# A nanobody against a DUF1918 domain-containing protein

The site on this DUF1918 domain-containing protein posed a problem of mixed chemistry. Arginines and a histidine lay among methionine, proline and phenylalanine side chains, so a binder had to accommodate charged and polar groups while covering the greasy surface beside them. Every structure and binding outcome described here came from computation, with nothing measured at the bench.

Target sequence: MSGERVGFRFTHADAVVKRNPQGRSRRGWVMEAVEQTTSRGTKMPAYRIRWRDSERPEIVLQHMLIADPDPTPPPEGVNLVPPAPKA

Starting nanobody: QVQLQESGGGLVQPGGSLRLSCAASGSSISGYDVGWYRQPPGKQREWVATIITTGLTGYADSVKGRFAISRDNAKNTVYLQMNDLKPEDTAVYYCNAVKKYGDSWGQGTQVTVSS

Modelled complex:
Amino acid sequence: MSGERVGFRFTHADAVVKRNPQGRSRRGWVMEAVEQTTSRGTKMPAYRIRWRDSERPEIVLQHMLIADPDPTPPPEGVNLVPPAPKA
Amino acid sequence: QVQLQESGGGLVQPGGSLRLSCAASGSSISGYDVGWYRQPPGKQREWVATIITTGLTGYADSVKGRFAISRDNAKNTVYLQMNDLKPEDTAVYYCNAVKKYGDSWGQGTQVTVSS
């Protein structure tokens, strides 16, 4: 019922860039959209990202991401399936 | 392409308040997620607060209910109300407007919290 009110811009496997105003941009692919609860209890759009340069995914708020202007499909062996939810 | 200009910075004593403005031109701000970032002396720029296109807001833990972001689409402006200011809030504050394919930054406004 409430899933669309956060306004997600990206979907599974989209190539994205995390913007770093101080230095190097970091590139990766969307594994899944998630709602991230902030310290004030507000839910913000976010994504679990599989980085090109790391196997450890990271949750990144939507406003820190743009579409990758030079998108590359994930190489063979890169898994974008999000982890199953806990039972 | 949207152009952003911050204003409202200055020197304030601890415990004081300031309101920063991020005035947009060239496009409507309503189509963007708009965030405030700050760069303290000698540190990297860090996220402070965001208001997304739906009006939802998010804040960094360090500003713990002291800061409030708001948007006035009729004035094409985003505000950051900063209350109970502390010396560690001293930084250049930048606004940033983001949509799917790109973003824009303002030039920054200095906030100094000192006795």

Numbering is sequential along each chain, rather than by an antibody scheme. In the starting model, the binder's CDR1 met the target's Arg9, CDR2 lay against Thr42, Met44 and Pro45, and CDR3 reached Phe10, Arg19 and Ala67. The framework also took part, around the target's Pro21, Gln22 and His63. Each mutant was made from the running best, initially this starting design, and compared with it.

## 1. Tyr101Arg

The predicted binding outlook for Tyr101Arg was strongly negative. The binder's Tyr101, in CDR3, had rested against the target's Ala67, and with arginine there the complex could not be placed with confidence. A flexible, charged side chain was probably a poor substitute for an aromatic ring beside that small nonpolar residue.

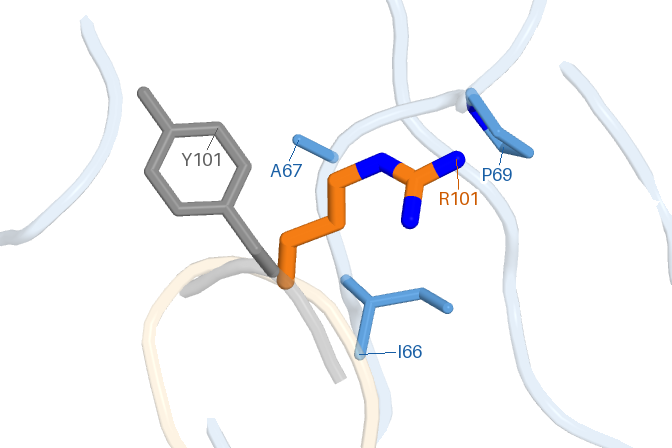
Tyr101Arg laid onto the earlier pose near the target's Ile66, Ala67 and Pro69, with the old side chain gray, the new one orange and target residues blue. Here and below, any dashes link polar atoms that lie close in one sampled model; the text goes by what most predictions agree on, which may be fewer bonds.

## 2. Asp33Thr and Val98Phe

Asp33Thr with Val98Phe was predicted to leave the binder far inferior to the running best. Asp33, in CDR1, had formed a salt bridge with the target's Arg9. Val98, in CDR3, had hydrogen-bonded to that arginine through its backbone and leaned on the target's His63. No reliable pose emerged. Lost charge or added bulk could have been responsible, and the pair did not distinguish them.

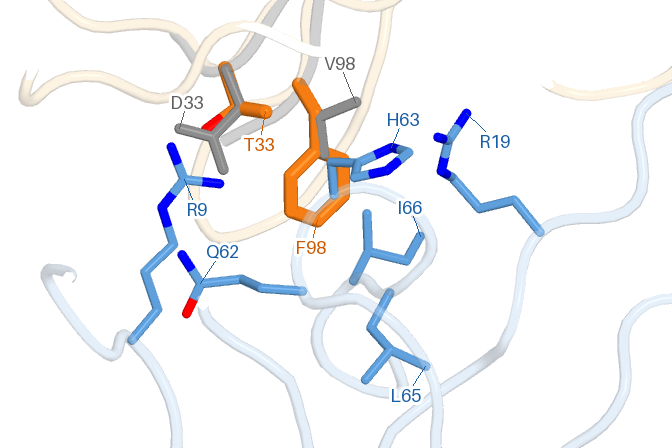
Asp33Thr and Val98Phe overlaid on the earlier pose, near the target's Arg9, Arg19 and His63.

## 3. Gly31Tyr and Asn96Asp

Under Gly31Tyr and Asn96Asp, predicted binding was essentially preserved. Position 31, in CDR1, made no consistent contact as either residue. In CDR3, the hydrogen bond from Asn96 to the target's Arg19 became a salt bridge. That arginine was already paired with the binder's Asp103, which may explain why another carboxylate brought no evident gain. Neither mutation was kept.

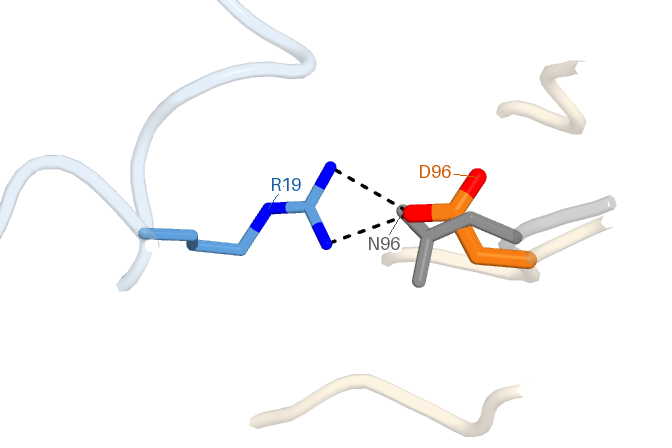
Asn96Asp beside the target's Arg19.

## 4. Asp33Gln and Gly58Ile

With Asp33Gln and Gly58Ile introduced, predicted affinity fell sharply, and the binder's placement became uncertain. Glutamine could still donate and accept hydrogen bonds, but lacked the charge that had paired Asp33 with the target's Arg9. Isoleucine added a branched side chain in CDR2, where Gly58 had only grazed the target's Thr38 and Met44. Either change might have contributed.

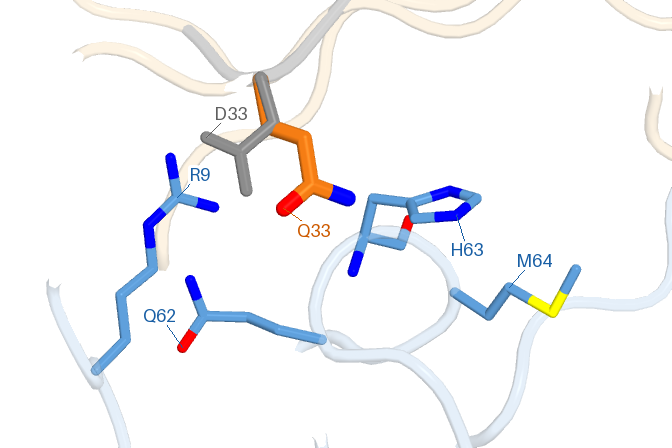
Asp33Gln overlaid on the earlier pose, near the target's Arg9, Gln62 and His63.

## 5. Thr57Gln and Val98Met

Thr57Gln and Val98Met together yielded a much looser predicted binder, with no dependable pose. Thr57, in CDR2, had made a backbone hydrogen bond to the target's Thr42, while Val98 had touched the target's Arg9 and His63. Both mutants that enlarged Val98 had now fared badly, suggesting limited room there, although each carried a second mutation.

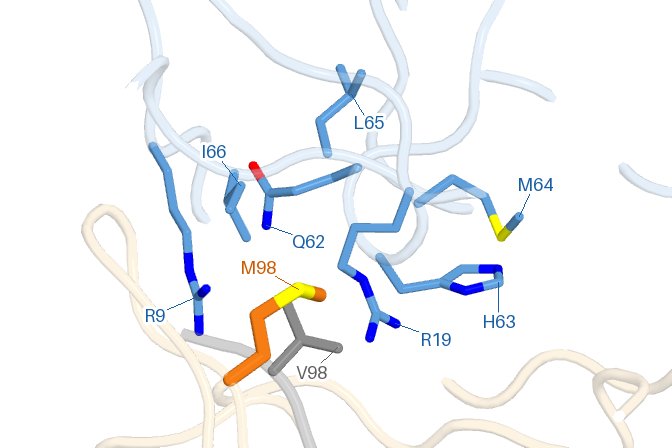
Val98Met among the target's Arg9, Arg19 and His63.

## 6. Asp103Ser

Set against the running best, Asp103Ser was a far weaker binder in the prediction. Asp103, in CDR3, had lain against the target's Arg19 and formed a salt bridge with it. Serine is shorter and neutral, and the mutant could not be docked convincingly. As a lone change, this suggested that the ion pair helped anchor the interface.

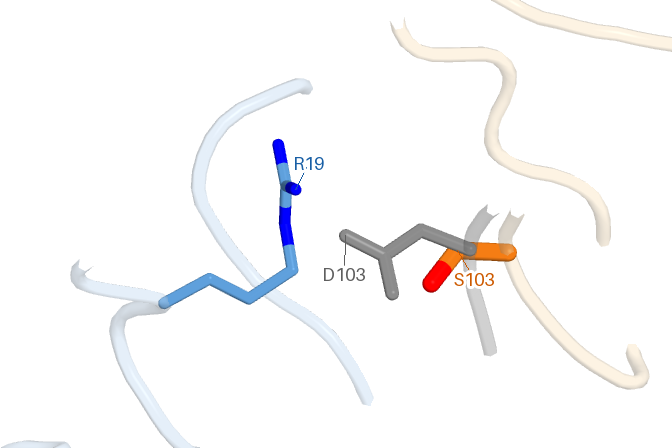
Asp103Ser overlaid on the earlier pose, beside the target's Arg19.

## 7. Leu56Ala

For Leu56Ala, the computed binding outlook was positive. Leu56, in CDR2, had packed against the target's Thr42, whereas alanine only brushed Thr42 and Lys43. Reduced contact did not itself explain the gain, but a small side chain may have let the loop settle more comfortably against this polar edge. The mutant became the running best.

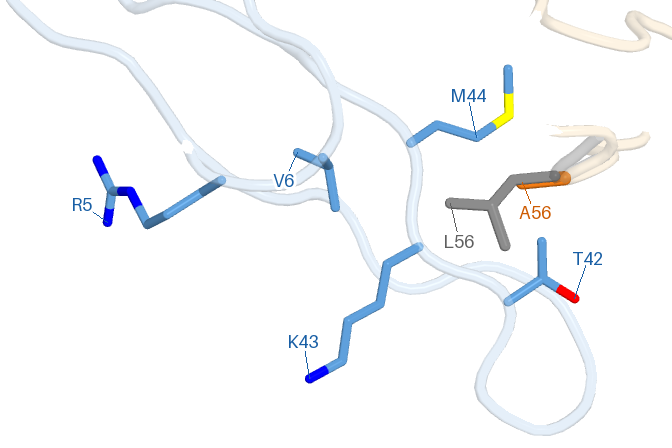
Leu56Ala near the target's Thr42, Lys43 and Met44.

## 8. Asp33Val

In modelled binding, Asp33Val made the nanobody far inferior to the running best. Asp33 had been pairing with the target's Arg9 and, in this background, also resting on its His63. Valine offered neither charge nor hydrogen bonding, and no trustworthy pose remained. Here position 33 was changed alone, pointing to the carboxylate as a key feature.

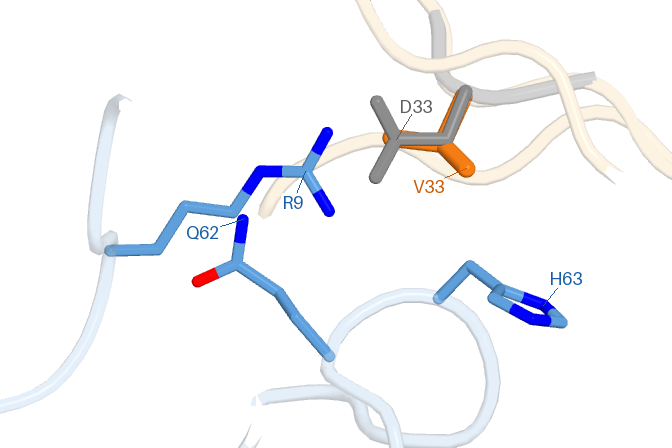
Asp33Val overlaid on the earlier pose, near the target's Arg9 and His63.

## 9. Thr57Leu and Asp103Glu

Predicted binding was maintained under Thr57Leu and Asp103Glu. Glutamate retained the salt bridge and packing with the target's Arg19. Position 57, by now only skimming the target around Thr38 and Met44, stayed marginal as leucine.

Elsewhere, the binder's Tyr37 and Val98 gained packing on the target's Pro21 and Arg19, respectively. The binder's Gln39, Trp47 and Thr50 lost their respective contacts with the target's Gln22, Leu61 and Met44. These shifts apparently balanced, and the running best stood.

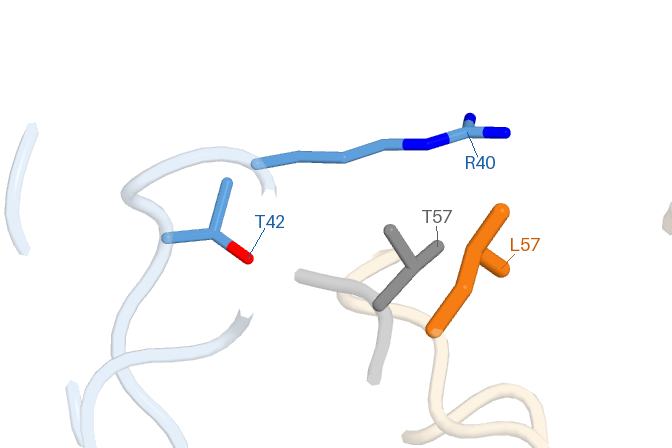
Thr57Leu near the target's Arg40 and Thr42.

## 10. Asp103Ser

With Asp103Ser introduced, this time alongside Ala56, computed affinity dropped steeply. The aspartate had still been paired with the target's Arg19, and serine again left the complex without a credible pose. The benefit from CDR2 evidently could not cover for the missing charge.

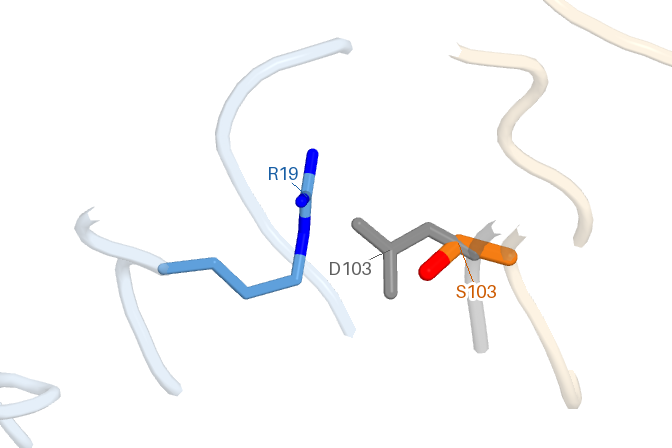
Asp103Ser laid onto the preceding design's pose, next to the target's Arg19.

## 11. Asp103Glu

Asp103Glu, applied alone, yielded a predicted binder equivalent to the running best. The longer acid kept both its packing and its salt bridge with the target's Arg19. The binder's Val98 exchanged contact with the target's His63 for Arg19, and its Thr50 lost the target's Met44. Charge seemed to matter more than exact length at 103. The mutant was not adopted.

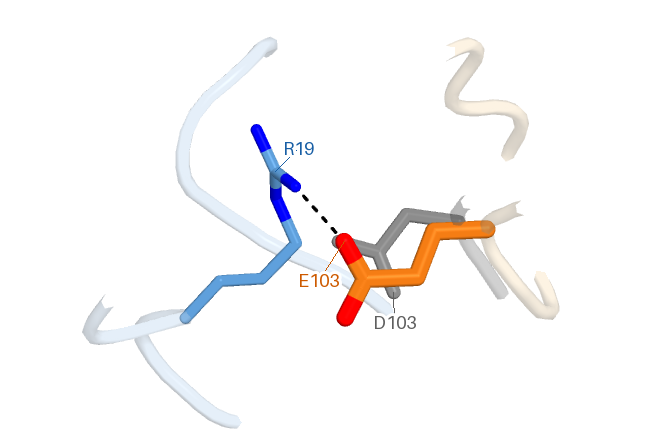
Asp103Glu with the target's Arg19.

## 12. Lys99Glu and Asp103Glu

The mutant carrying Lys99Glu and Asp103Glu was a stronger predicted binder than the running best. Glu103 held the target's Arg19, while position 99, in CDR3, only grazed the target's Arg9, Leu65 and Ile66 before and after. The surrounding contacts shifted as they had in mutant 9, which had gained nothing.

Since Asp103Glu alone was neutral, the gain pointed to Lys99Glu, at least in this pairing. Reversing a positive charge near the target's Arg9 plausibly improved the electrostatics even without a salt bridge. Both mutations were carried forward.

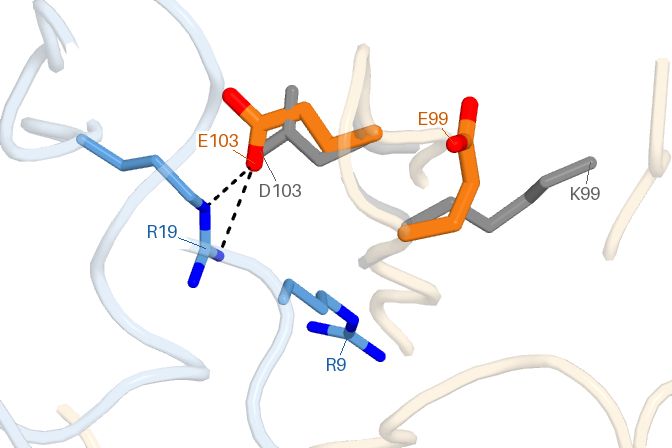
Lys99Glu and Asp103Glu near the target's Arg9 and Arg19.

## 13. Thr50Gly and Gly102Arg

The modelled binding outlook for Thr50Gly with Gly102Arg was decidedly poor. Thr50, in CDR2, had hydrogen-bonded to and packed against the target's His63; glycine lost both interactions and merely brushed Met44. Position 102, in CDR3, stayed at the fringe of the target's Ile66.

The binder's Trp47 picked up the target's Leu61 and a hydrogen bond to His63, but its Tyr37 and Gln44 lost packing on the target's Pro21 and Gln22. Removing threonine was a plausible cause, though adding a cation near a basic site could also have hurt.

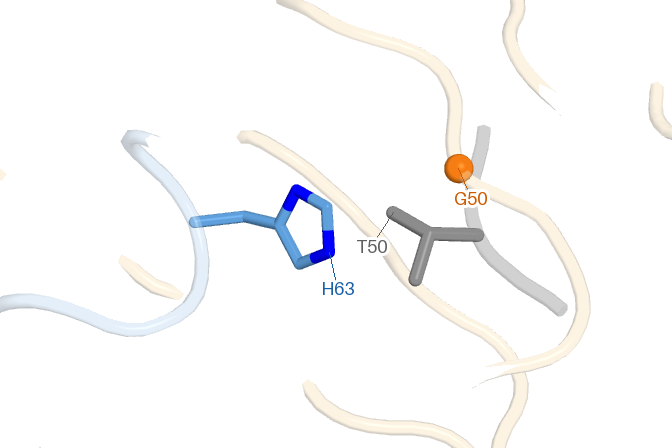
Thr50Gly beside the target's His63.

## 14. Gly58Thr

Gly58Thr was predicted to make the binder superior to the running best. Glycine had scarcely reached the target's Thr38 and Met44, whereas threonine packed against Met44, probably filling a small gap beside the methionine. Isoleucine had appeared here only alongside Asp33Gln, so the room available for larger residues remained unknown. Thr58 joined the running best.

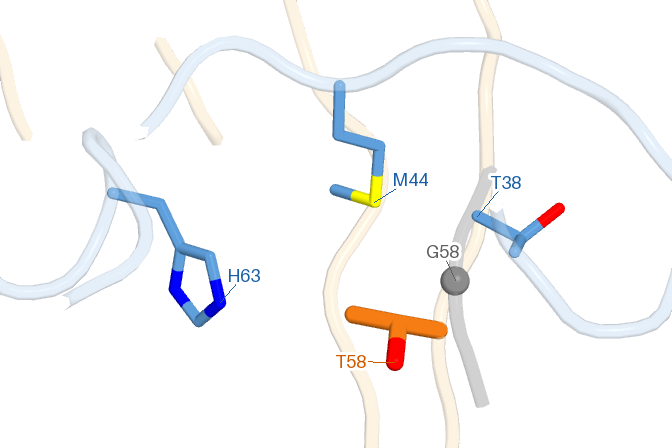
Gly58Thr among the target's Thr38, Met44 and His63.

## 15. Ala56Lys

Binding under Ala56Lys was predicted to be impaired. Where alanine had made only glancing contact, lysine packed on the target's Thr42 and Met44 and hydrogen-bonded to the backbone of its Lys43. The binder's Lys64 also reached the target's Arg40, and its Val98 regained a backbone hydrogen bond to the target's Arg9.

These added contacts did not account for the decline. Both leucine and lysine did worse than alanine, suggesting a cost to bulk at 56, perhaps compounded here by positive charge.

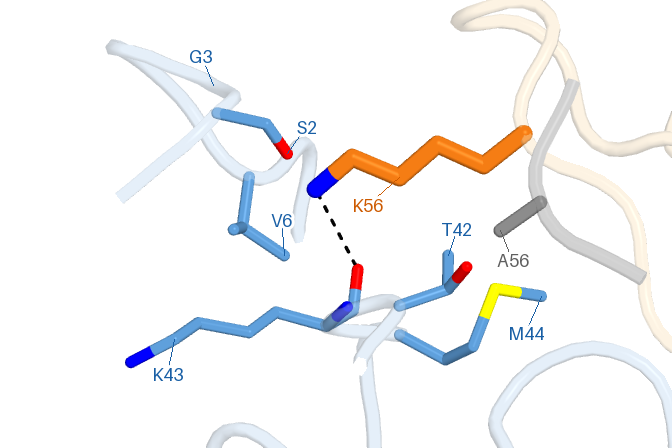
Ala56Lys near the target's Thr42, Lys43 and Met44.

## 16. Asp33Ser and Thr57Ser

With Asp33Ser and Thr57Ser introduced, predicted affinity fell a long way, and no pose could be assigned with confidence. Thr57 had only skimmed the target's Thr38 and Met44, whereas Asp33 had engaged its Arg9 and His63. Given the result with Asp33Val alone, the lost carboxylate was the likelier cause.

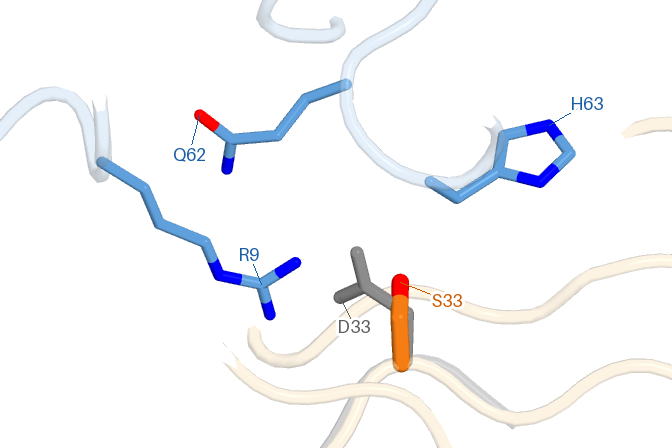
Asp33Ser overlaid on the earlier pose, near the target's Arg9, Gln62 and His63.

## 17. Tyr32Phe

Tyr32Phe yielded a binder computed to match the running best. Tyr32, in CDR1, had made only slight contact with the target's Arg9, and phenylalanine made none consistently. The hydroxyl appeared dispensable, but with nothing gained the tyrosine stayed.

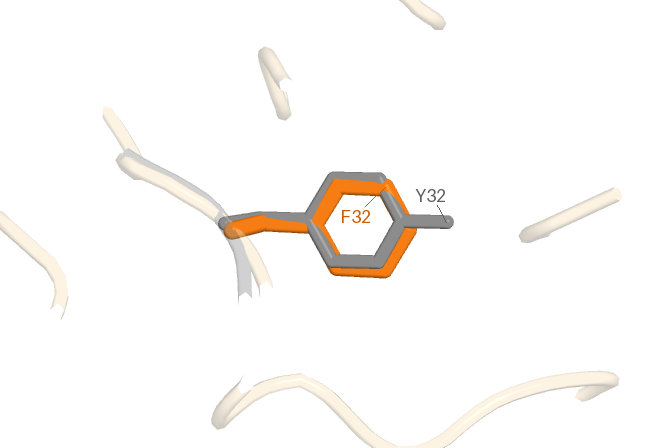
Tyr32Phe, with no target residue close enough to be drawn.

## 18. Tyr101Lys

Against the running best, Tyr101Lys was a weaker predicted binder. Tyrosine's packing on the target's Ala67 gave way to light contact with Ile66 and Ala67. The loss was milder than with arginine in the starting background, but both results suggested that a ring suited this spot better than a flexible cation.

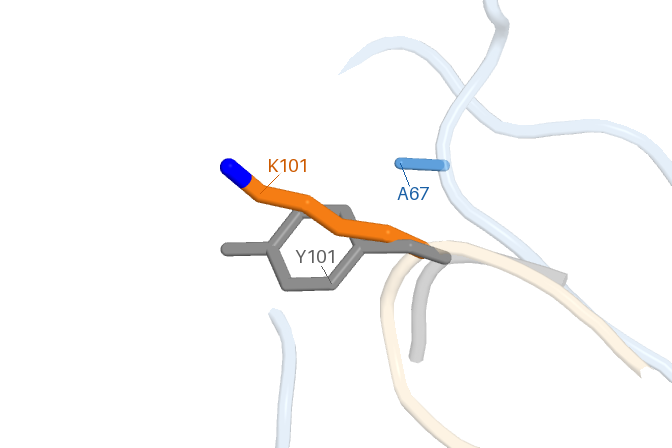
Tyr101Lys beside the target's Ala67.

## 19. Tyr32Arg

The predicted binding outlook for Tyr32Arg was neutral. The tyrosine's faint contact with the target's Arg9 disappeared, and arginine found no lasting partner. Position 32 probably lay too far outside the interface for even a positive charge to matter. The running best was unchanged.

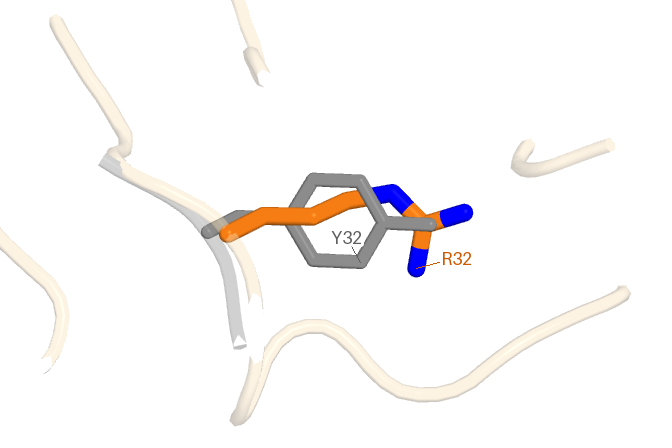
Tyr32Arg, with no target residue near enough to appear.

## What this target wants from a binder

The best design overall carried Leu56Ala, Gly58Thr, Lys99Glu and Asp103Glu. It was predicted to bind far better than the starting nanobody, with moderate confidence in the modelled interface.

Final nanobody: QVQLQESGGGLVQPGGSLRLSCAASGSSISGYDVGWYRQPPGKQREWVATIITTGATTYADSVKGRFAISRDNAKNTVYLQMNDLKPEDTAVYYCNAVEKYGESWGQGTQVTVSS

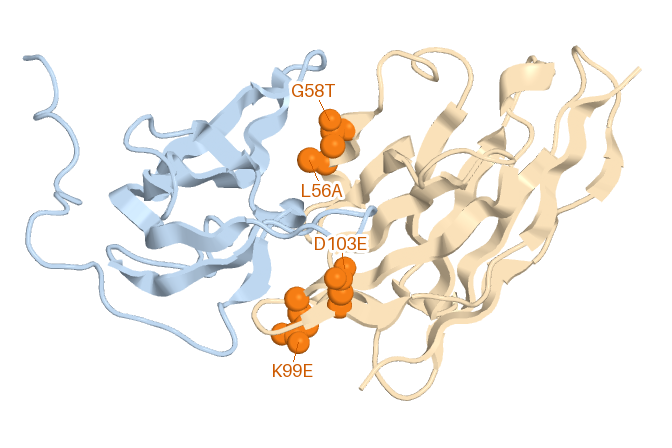
The whole final complex, with the target pale blue, the binder pale orange and side chains that differ from the start as orange spheres.

Above all, the predictions favored acids facing the target's arginines: Asp33 opposite Arg9, and either aspartate or glutamate at binder position 103 opposite Arg19. Every neutral replacement tried at those positions came with a large predicted loss. Glutamate was also favored over lysine at 99, near the target's Arg9, in combination with Glu103.

Around the target's Thr42 and Met44, the predictions favored modest side chains, with alanine at binder position 56 and threonine at 58. They preferred the binder's Tyr101 against the target's Ala67. Keeping the binder's Thr50 on the target's His63 and its compact Val98 near Arg19 also looked prudent, although neither was changed alone.

Other contacts went untested. The binder's Ile52 covered the target's Met44 and Pro45, and its Lys100 engaged the target's Arg9, Phe10 and Ala67. Framework residues Tyr37, Gln44, Arg45 and Trp47 spread across the target's Arg19, Pro21, Gln22 and His63.

The changes tried at binder positions 31, 32 and 96, and leucine at 57, made little apparent difference. The predictions argued against removing either anchoring acid, adding bulk at 56, or putting a cation at 101.